# Side-chain swaps in a nanobody designed against a DUF4325 protein

The target was a DUF4325 domain-containing protein from Pseudomonadota, and the sequence used may represent just one domain of it.

Target sequence: MKTKVFSPEGTDLASRRTAAQLRNQVTTVLQSGEKVAFDLSNVVSISESYADELFGVLALEHGITEFVESISIRSASPVVLRRIAESIKERLDHEKLQETIQTLVTAKHVQQSQALRNALK

The site lay mainly along a helical stretch of the target, from Glu86 to Leu104, with Glu48 nearby and a loop following. The binder was a 119-residue nanobody (VHH).

Starting binder sequence: EVQLVESGGGLVQPGGSLRLSCAASGRTDSILGNGWFRQAPGQEREFVALITRSGRYTDYSDSAKGRFTISRDNAKNTVYLQMNSLKPEDTGVYFCAAVLKDSEGQLYWGQGTQVTVSS

This is the structural model for those sequences.
């Protein structure tokens, strides 16, 4: 099993656009069946938007089980790691909130359609 | 488990503004996120806005975008809906909702607050 190492440019990771470009590269490697490692030894800080766009979106797209099996984070400070973990949690919480609300709306529409069909029998 | 109480509704002229509040009590540490819904007479309850527990993410219905802003103050366990440029079509009962971390697709509801937009 091959592992591709990515070292993000810069000490202060802040650009959502740069994060998205890196995520696209990472996605290509993951789709080939390889594993990914991020070398964060030079990283002093990471913004919420960068952490979300790179790590939050990857975790959402793969699910947390595949994410932790396929992606590792190396040499990050405790503060940077905490920011990344929080961003992943926030993205997954948002998806669950949206899904819960959408399921309720969808269930009401199905219920109305069934009641109408029953009335026409 | 969690109790939600809405306030701030009332009668307002078209083009006016109102700020709704939703105070939470009980198991507030278990809240994953909150939403605002509304229901006009004879209609189904419809989604207006949502906000995550941290406030980092918000989403709006098409009718609310650009006019309404959802926000929260976690020190007060309160979620807000700032409603601007109100229209008669916004008339209805506004309900606060909560989703808990350990709930399985369940929404917890407040009692609602009436908003009437009429000249």
């Amino acid at each position: 099993m091959k592992t591709k190492v990515f070292s993000p440019e810069g000490t202060d990771l802040a650009s959502r656009r740069t994060a998205a470009q890196l995520r696209n590269q990472v996605t290509t490697v993951l789709q080939s069946g390889e594993k990914v490692a991020f070398d964060l030894s030079n990283v002093v800080s990471i913004s919420e938007s960068y952490a979300d766009e790179l790590f939050g979106v990857l975790a959402l797209e793969h699910g947390i089980t595949e994410f932790v099996e396929s992606i590792s984070i190396r040499s990050a400070s405790p503060v940077v790691l905490r920011r990344i973990a929080e961003s992943i949690k926030e993205r997954l919480d948002h998806e669950k909130l949206q899904e819960t609300i959408q399921t309720l709306v969808t269930a009401k529409h199905v219920q109305q359609s069934q009641a109408l069909r029953n009335a026409l029998k | 488990e969690v109790q939600l109480v809405e306030s701030g509704g009332g009668l307002v002229q078209p083009g006016g503004s109102l700020r709704l509040s939703c105070a939470a009590s009980g198991r507030t540490d278990s809240i994953l996120g909150n939403g605002w819904f509304r229901q006009a007479p004879g209609q189904e309850r419809e989604f207006v806005a949502l906000i995550t527990r941290s406030g980092r993410y918000t989403d709006y219905s098409d009718s609310a975008k650009g006019r309404f802003t959802i926000s929260r103050d976690n020190a007060k366990n309160t979620v807000y809906l700032q409603m601007n440029s109100l229209k008669p079509e916004d008339t209805g009962v506004y309900f606060c909702a909560a989703v808990l971390k350990d709930s399985e697709g369940q929404l917890y509801w407040g009692q609602g607050t009436q908003v009437t937009v009429s000249s």

Residues were numbered sequentially along each chain, without an antibody numbering scheme. All structures and all shifts in binding came from computation, and none was checked by experiment. Each step made one swap in the binder and was compared with the baseline, the best design up to that point.

## The CDR3 and CDR2 flanks

Step 1 introduced p.Leu107Asp in CDR3, where the leucine had packed against target Leu104. The predicted effect was positive, and the variant became the baseline. Aspartate still touched Leu104, while binder Arg56 lost a hydrogen bond to target Ser87. These contacts did not explain the gain, although a shorter side chain may have fitted more easily.

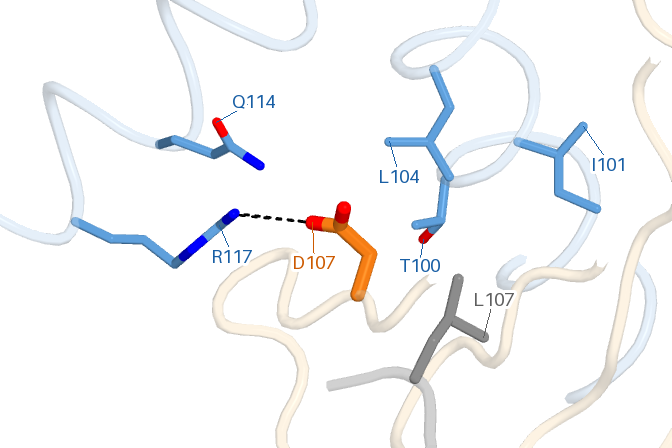
The p.Leu107Asp swap beside target Thr100, Ile101 and Leu104, with the old side chain in gray, the new one in orange and target residues in blue. Dashes in these pictures mark polar contacts in a single prediction; some don't hold up in repeat predictions, and the text doesn't count them.

In step 2, p.Thr58Val replaced a CDR2 threonine that had no stable contact with the target. The predicted effect was neutral, so the baseline stood. Valine made no lasting contact either, and exchanging a hydroxyl for a methyl group probably mattered little away from the binding surface.

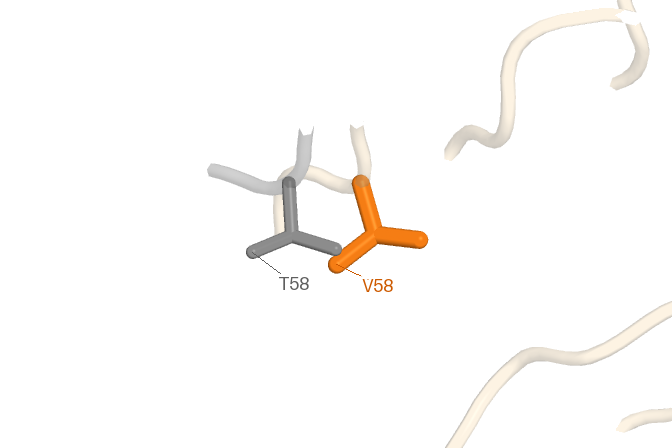
The p.Thr58Val swap, with no target residue near enough to be drawn.

## The helix face from target Glu90 to Thr100

Step 3 tested p.Gly33Leu at a CDR1 glycine that only grazed target Leu97. A strongly negative effect was predicted. The variant could not be placed reliably on the target, suggesting that the position lacked room for a side chain or needed a backbone shape available to glycine.

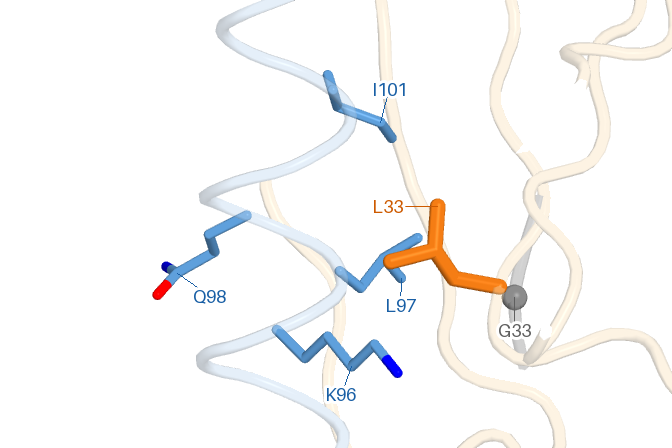
The p.Gly33Leu variant overlaid on the earlier design's pose, near target Lys96, Leu97, Gln98 and Ile101.

Binder Asp59 in CDR2 hydrogen-bonded to target His94 and Gln98, and step 4 changed it through p.Asp59Gly. The predicted effect was negative. Glycine held no steady contact, and although binder Arg56 regained its bond to target Ser87, this apparently did not make up for the missing carboxylate.

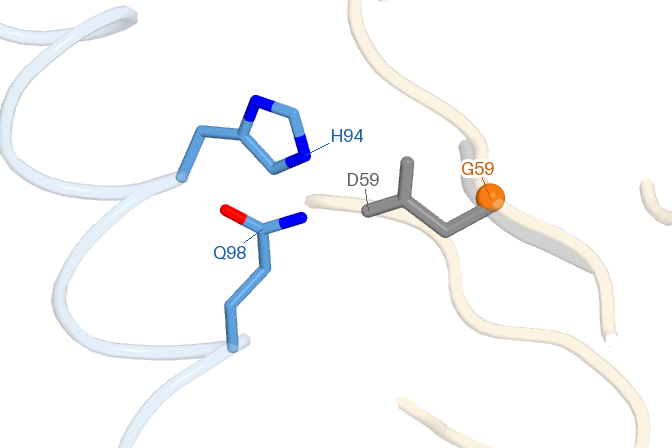
The p.Asp59Gly swap opposite target His94 and Gln98.

Step 5, p.Ser54His, concerned a CDR2 serine that hydrogen-bonded to target Glu90. For this swap the predicted effect was negative. Histidine rested against Glu90 without forming the bond. A small hydroxyl was probably better placed than a bulky ring to donate to that carboxylate.

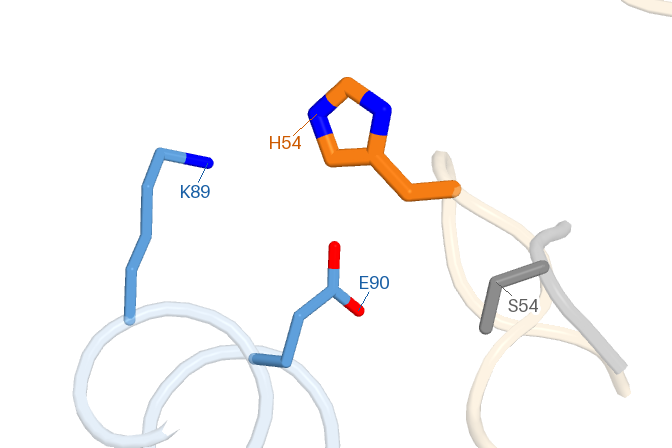
The p.Ser54His swap near target Lys89 and Glu90.

In CDR1, binder Leu32 lay against target Asp93, Lys96 and Leu97 until step 6 introduced p.Leu32Glu. The predicted effect was negative and large, and no dependable binding pose emerged. Glutamate would have put a negative charge near Asp93 while removing hydrophobic cover from Leu97, either of which could have contributed.

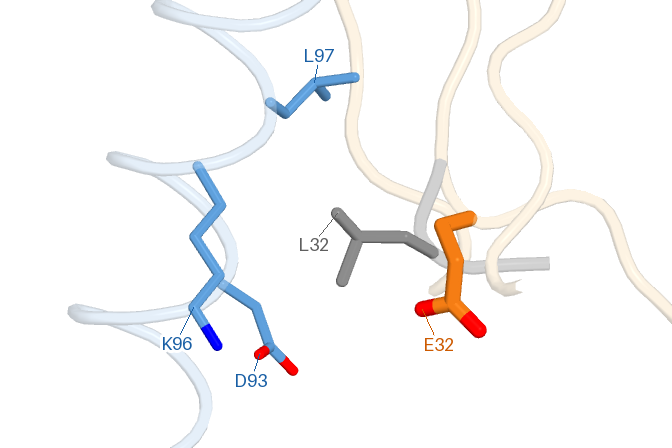
The p.Leu32Glu swap with target Asp93, Lys96 and Leu97.

Step 7 applied p.Val99Gln to a CDR3 valine that packed against target Leu97 and Thr100. The prediction was of a strongly negative effect, with the binder's placement left uncertain. A longer, polar side chain probably suited this largely nonpolar patch poorly, since a buried amide needs hydrogen-bond partners.

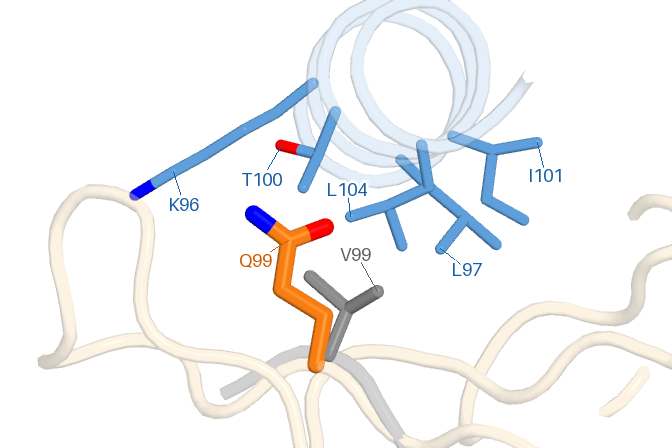
The p.Val99Gln variant superposed on the earlier design's pose, near target Leu97, Thr100 and Ile101.

Step 8 made the swap p.Asp59Glu, lengthening the acidic side chain that bonded to target His94 and Gln98. Its predicted effect was strongly negative. Glutamate kept the hydrogen bonds and also packed against these residues, so the contacts alone did not account for the loss. The extra methylene may have crowded a gap that aspartate already spanned.

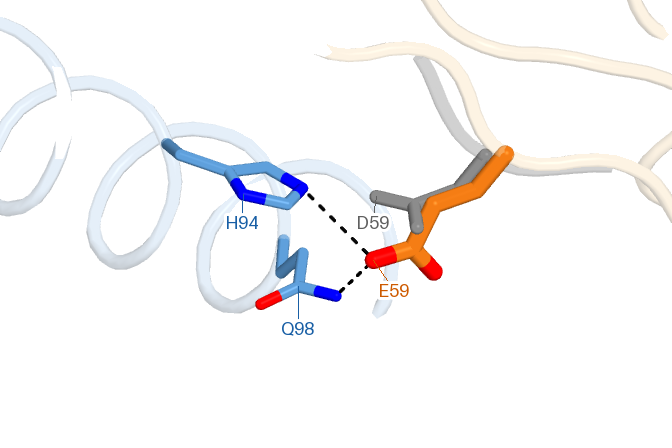
The p.Asp59Glu swap facing target His94 and Gln98.

With p.Leu32Arg, step 9 placed a positive charge where leucine had touched target Asp93, Lys96 and Leu97. The predicted effect was negative. Arginine formed a salt bridge with Asp93 and still lay against Lys96 and Leu97. The ion pair was apparently worth less than leucine's compact nonpolar fit, perhaps partly because Lys96 was also positively charged.

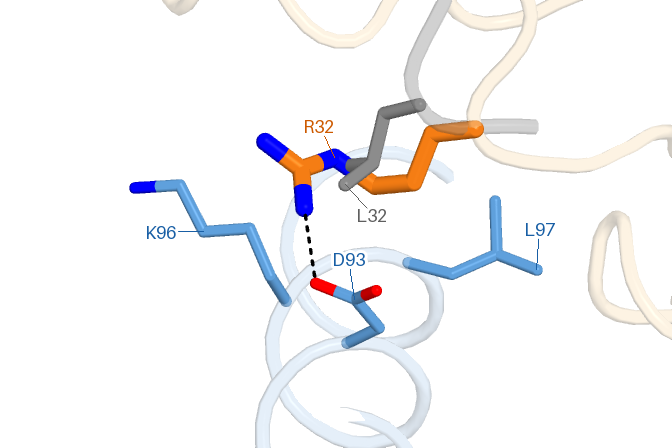
The p.Leu32Arg swap among target Asp93, Lys96 and Leu97.

Step 10 introduced p.Gly33Ser at the glycine that lightly brushed target Leu97. A large negative effect was predicted, and the complex had no trustworthy pose. Because small, polar serine fared as poorly as leucine, the position seemed to require glycine itself, for either space or backbone geometry.

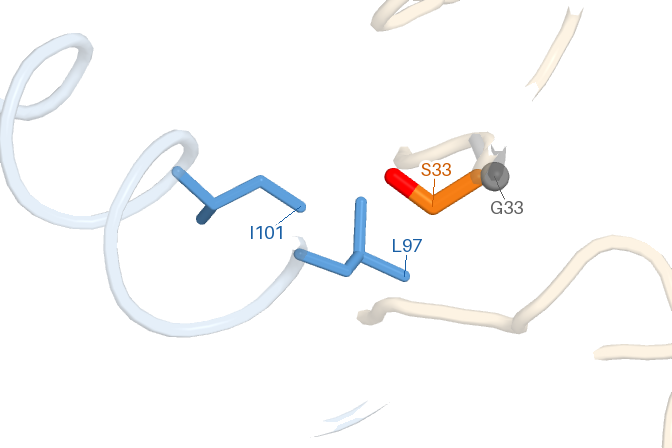
The p.Gly33Ser variant laid over the earlier design's pose, beside target Leu97 and Ile101.

## The Leu104 patch and the polar side of the site

The baseline still carried the aspartate from step 1, which touched target Leu104, and step 11 exchanged it through p.Asp107Val. The predicted effect was positive, and this design became the baseline. Valine packed against the same target leucine. Both replacements at this position were shorter than the original residue, so a compact side chain may have been preferred, with valine adding a better nonpolar match.

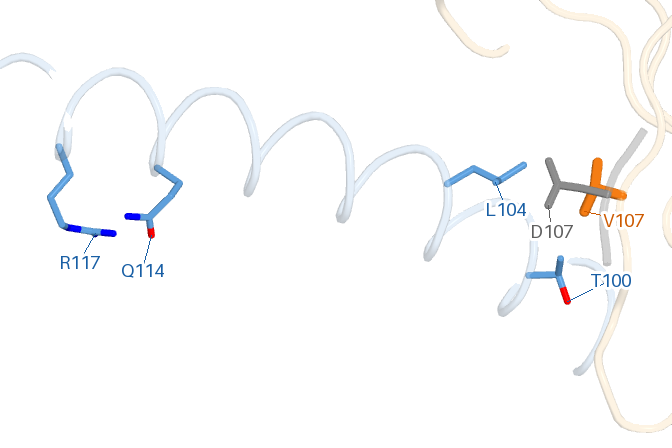
The p.Asp107Val swap near target Thr100, Leu104, Gln114 and Arg117.

Step 12, p.Leu32Ser, shortened the CDR1 side chain that covered target Asp93, Lys96 and Leu97. Here the predicted effect was negative. Serine made no persistent contact, and binder Arg56 stopped packing against target Glu48. Serine was probably too short and polar to replace the leucine's surface.

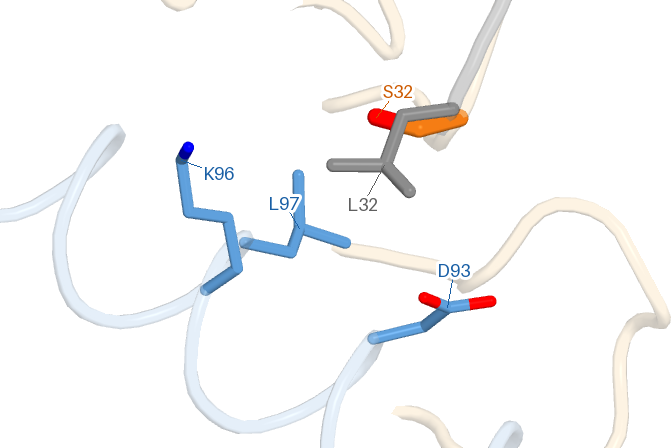
The p.Leu32Ser swap opposite target Asp93, Lys96 and Leu97.

In the baseline, CDR2 Arg56 packed against target Glu48 and Glu90 and formed a salt bridge with Glu48. Step 13 substituted it through p.Arg56Tyr, with a negative predicted effect. Tyrosine retained only the packing against Glu90. This acidic corner of the target probably favored a long, positively charged partner over a neutral ring.

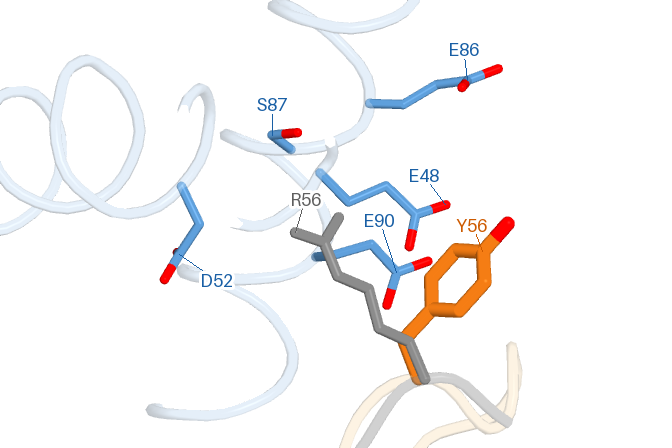
The p.Arg56Tyr swap with target Glu48, Asp52, Glu86, Ser87 and Glu90.

Step 14 tested p.Asp59His at the aspartate bonded to target His94 and Gln98. The predicted effect was strongly negative. Histidine made only glancing contact with Gln98, while binder Arg56 gained a hydrogen bond to the backbone of target Glu48. Both larger replacements had cost more than glycine, suggesting that excess bulk here was more harmful than an empty space.

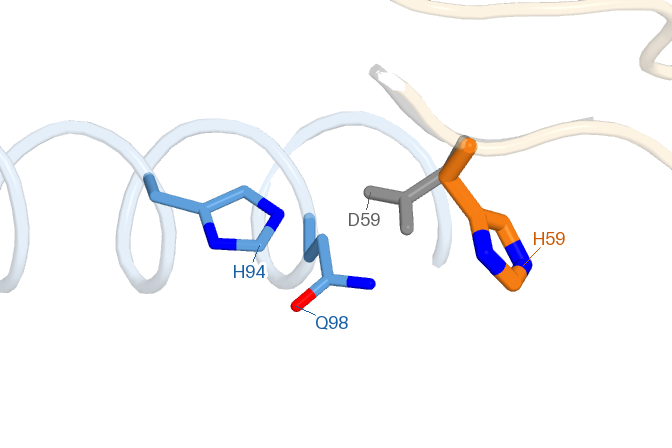
The p.Asp59His swap next to target His94 and Gln98.

Binder Tyr57 in CDR2 hydrogen-bonded to target Asp52 and packed against Glu90, Arg91 and His94. Step 15 replaced it through p.Tyr57Ser. The predicted effect was positive, and the swap was carried into the baseline. Serine gave up Asp52 and Arg91 but stayed against His94 and hydrogen-bonded to Glu90 through its backbone and side chain. Binder Thr52 also began to touch and hydrogen-bond to Glu90, while binder Arg56 lost its packing against target Glu48. Removing the ring may have let CDR2 settle around the Glu90 carboxylate.

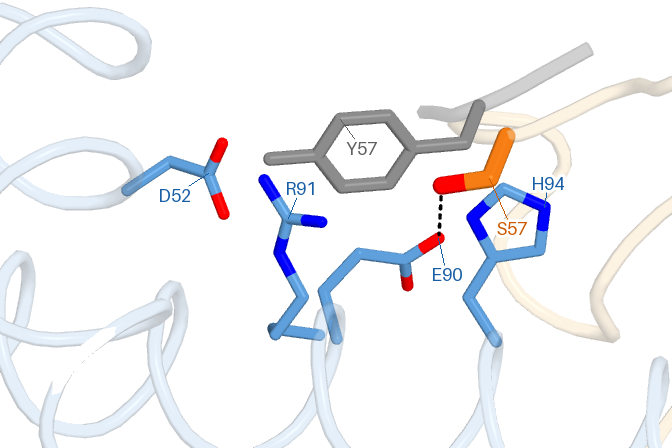
The p.Tyr57Ser swap near target Asp52, Glu90, Arg91 and His94.

## The surroundings of target Leu97

Step 16 introduced p.Leu32Pro at the leucine resting on target Asp93, Lys96 and Leu97. The predicted effect was negative by a wide margin. Proline touched Asp93 and Lys96 but not Leu97. Binder Thr52 gained contact with Asp93, whereas binder Arg56 no longer packed against target Glu90 and binder Lys101 lost its backbone hydrogen bond to Lys96. Proline's short reach and constrained backbone may have disturbed the seating of several loops.

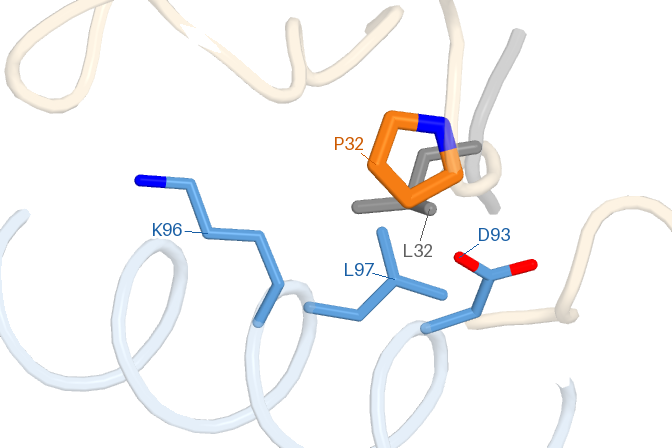
The p.Leu32Pro swap beside target Asp93, Lys96 and Leu97.

Step 17 repeated p.Leu32Arg, now on the baseline containing Ser57 and Val107, where leucine still contacted target Asp93, Lys96 and Leu97. As before, the predicted effect was negative. Arginine packed against Asp93 and Lys96 and formed the salt bridge with Asp93, but the Leu97 contact disappeared, as did the backbone bond from binder Lys101 to Lys96. In neither background did charge pairing appear to compensate for removing leucine.

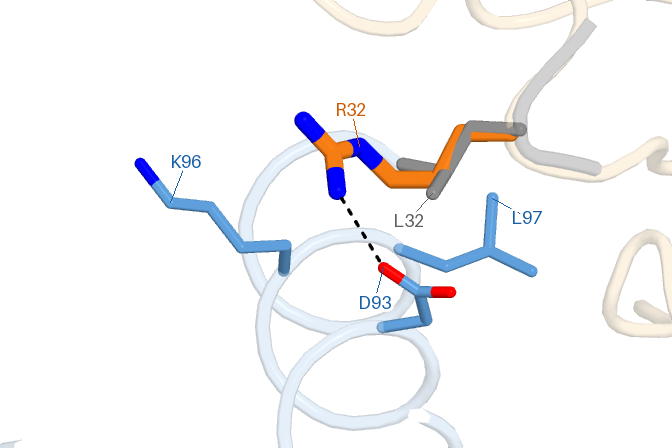
The p.Leu32Arg swap in the Ser57 and Val107 background, with target Asp93, Lys96 and Leu97.

In step 18, p.Leu50Tyr enlarged a CDR2 residue that packed against target Leu97, Gln98 and Ile101. A negative effect was predicted. Tyrosine kept those contacts and added packing and a hydrogen bond with target His94, but binder Asp59 lost its bonds to His94 and Gln98. The ring probably displaced a more valuable interaction than the one it supplied.

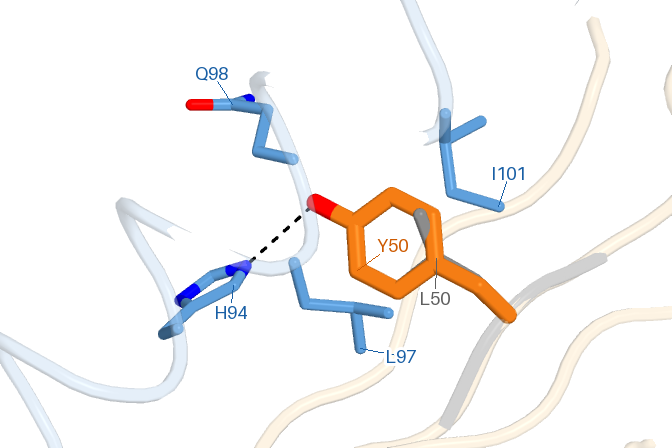
The p.Leu50Tyr swap with the old binder overlaid on the new pose, near target His94, Leu97, Gln98 and Ile101.

## The interface as a whole

The best design was the one from step 15, which differed from the start by p.Tyr57Ser and p.Leu107Val. Together these swaps had a large positive predicted effect, and the interface was modelled with confidence.

Final binder sequence: EVQLVESGGGLVQPGGSLRLSCAASGRTDSILGNGWFRQAPGQEREFVALITRSGRSTDYSDSAKGRFTISRDNAKNTVYLQMNSLKPEDTGVYFCAAVLKDSEGQVYWGQGTQVTVSS

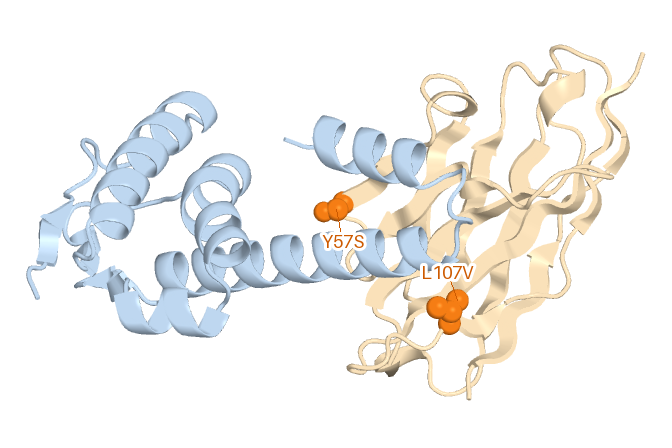
The whole final complex, with the target in pale blue, the binder in pale orange and the side chains that differ from the start as orange spheres.

Along the nonpolar strip formed by target Leu97, Thr100, Ile101 and Leu104, the predictions favored aliphatic side chains of modest size: binder Leu32, Leu50, Val99 and Val107, with glycine kept at position 33. Binder Phe37 and Phe47 also covered target Ile101, Trp109 met target Leu104, and the backbone of binder Lys101 and Asp102 bonded to target Lys96, though none of these was varied.

On the polar side, the predictions favored small hydroxyl-bearing residues around target Glu90, namely binder Ser54 and Ser57 alongside the unvaried Thr52. They also favored binder Arg56 opposite target Glu48, and the short carboxylate of binder Asp59 against target His94 and Gln98.

They disfavored adding a side chain at binder position 33, placing charged, polar or proline residues at 32, and putting a long polar residue at 99. Rings at 50, 54, 56 and 57 were also disfavored, as was lengthening, enlarging or removing the side chain at 59, even where a swap brought new contacts.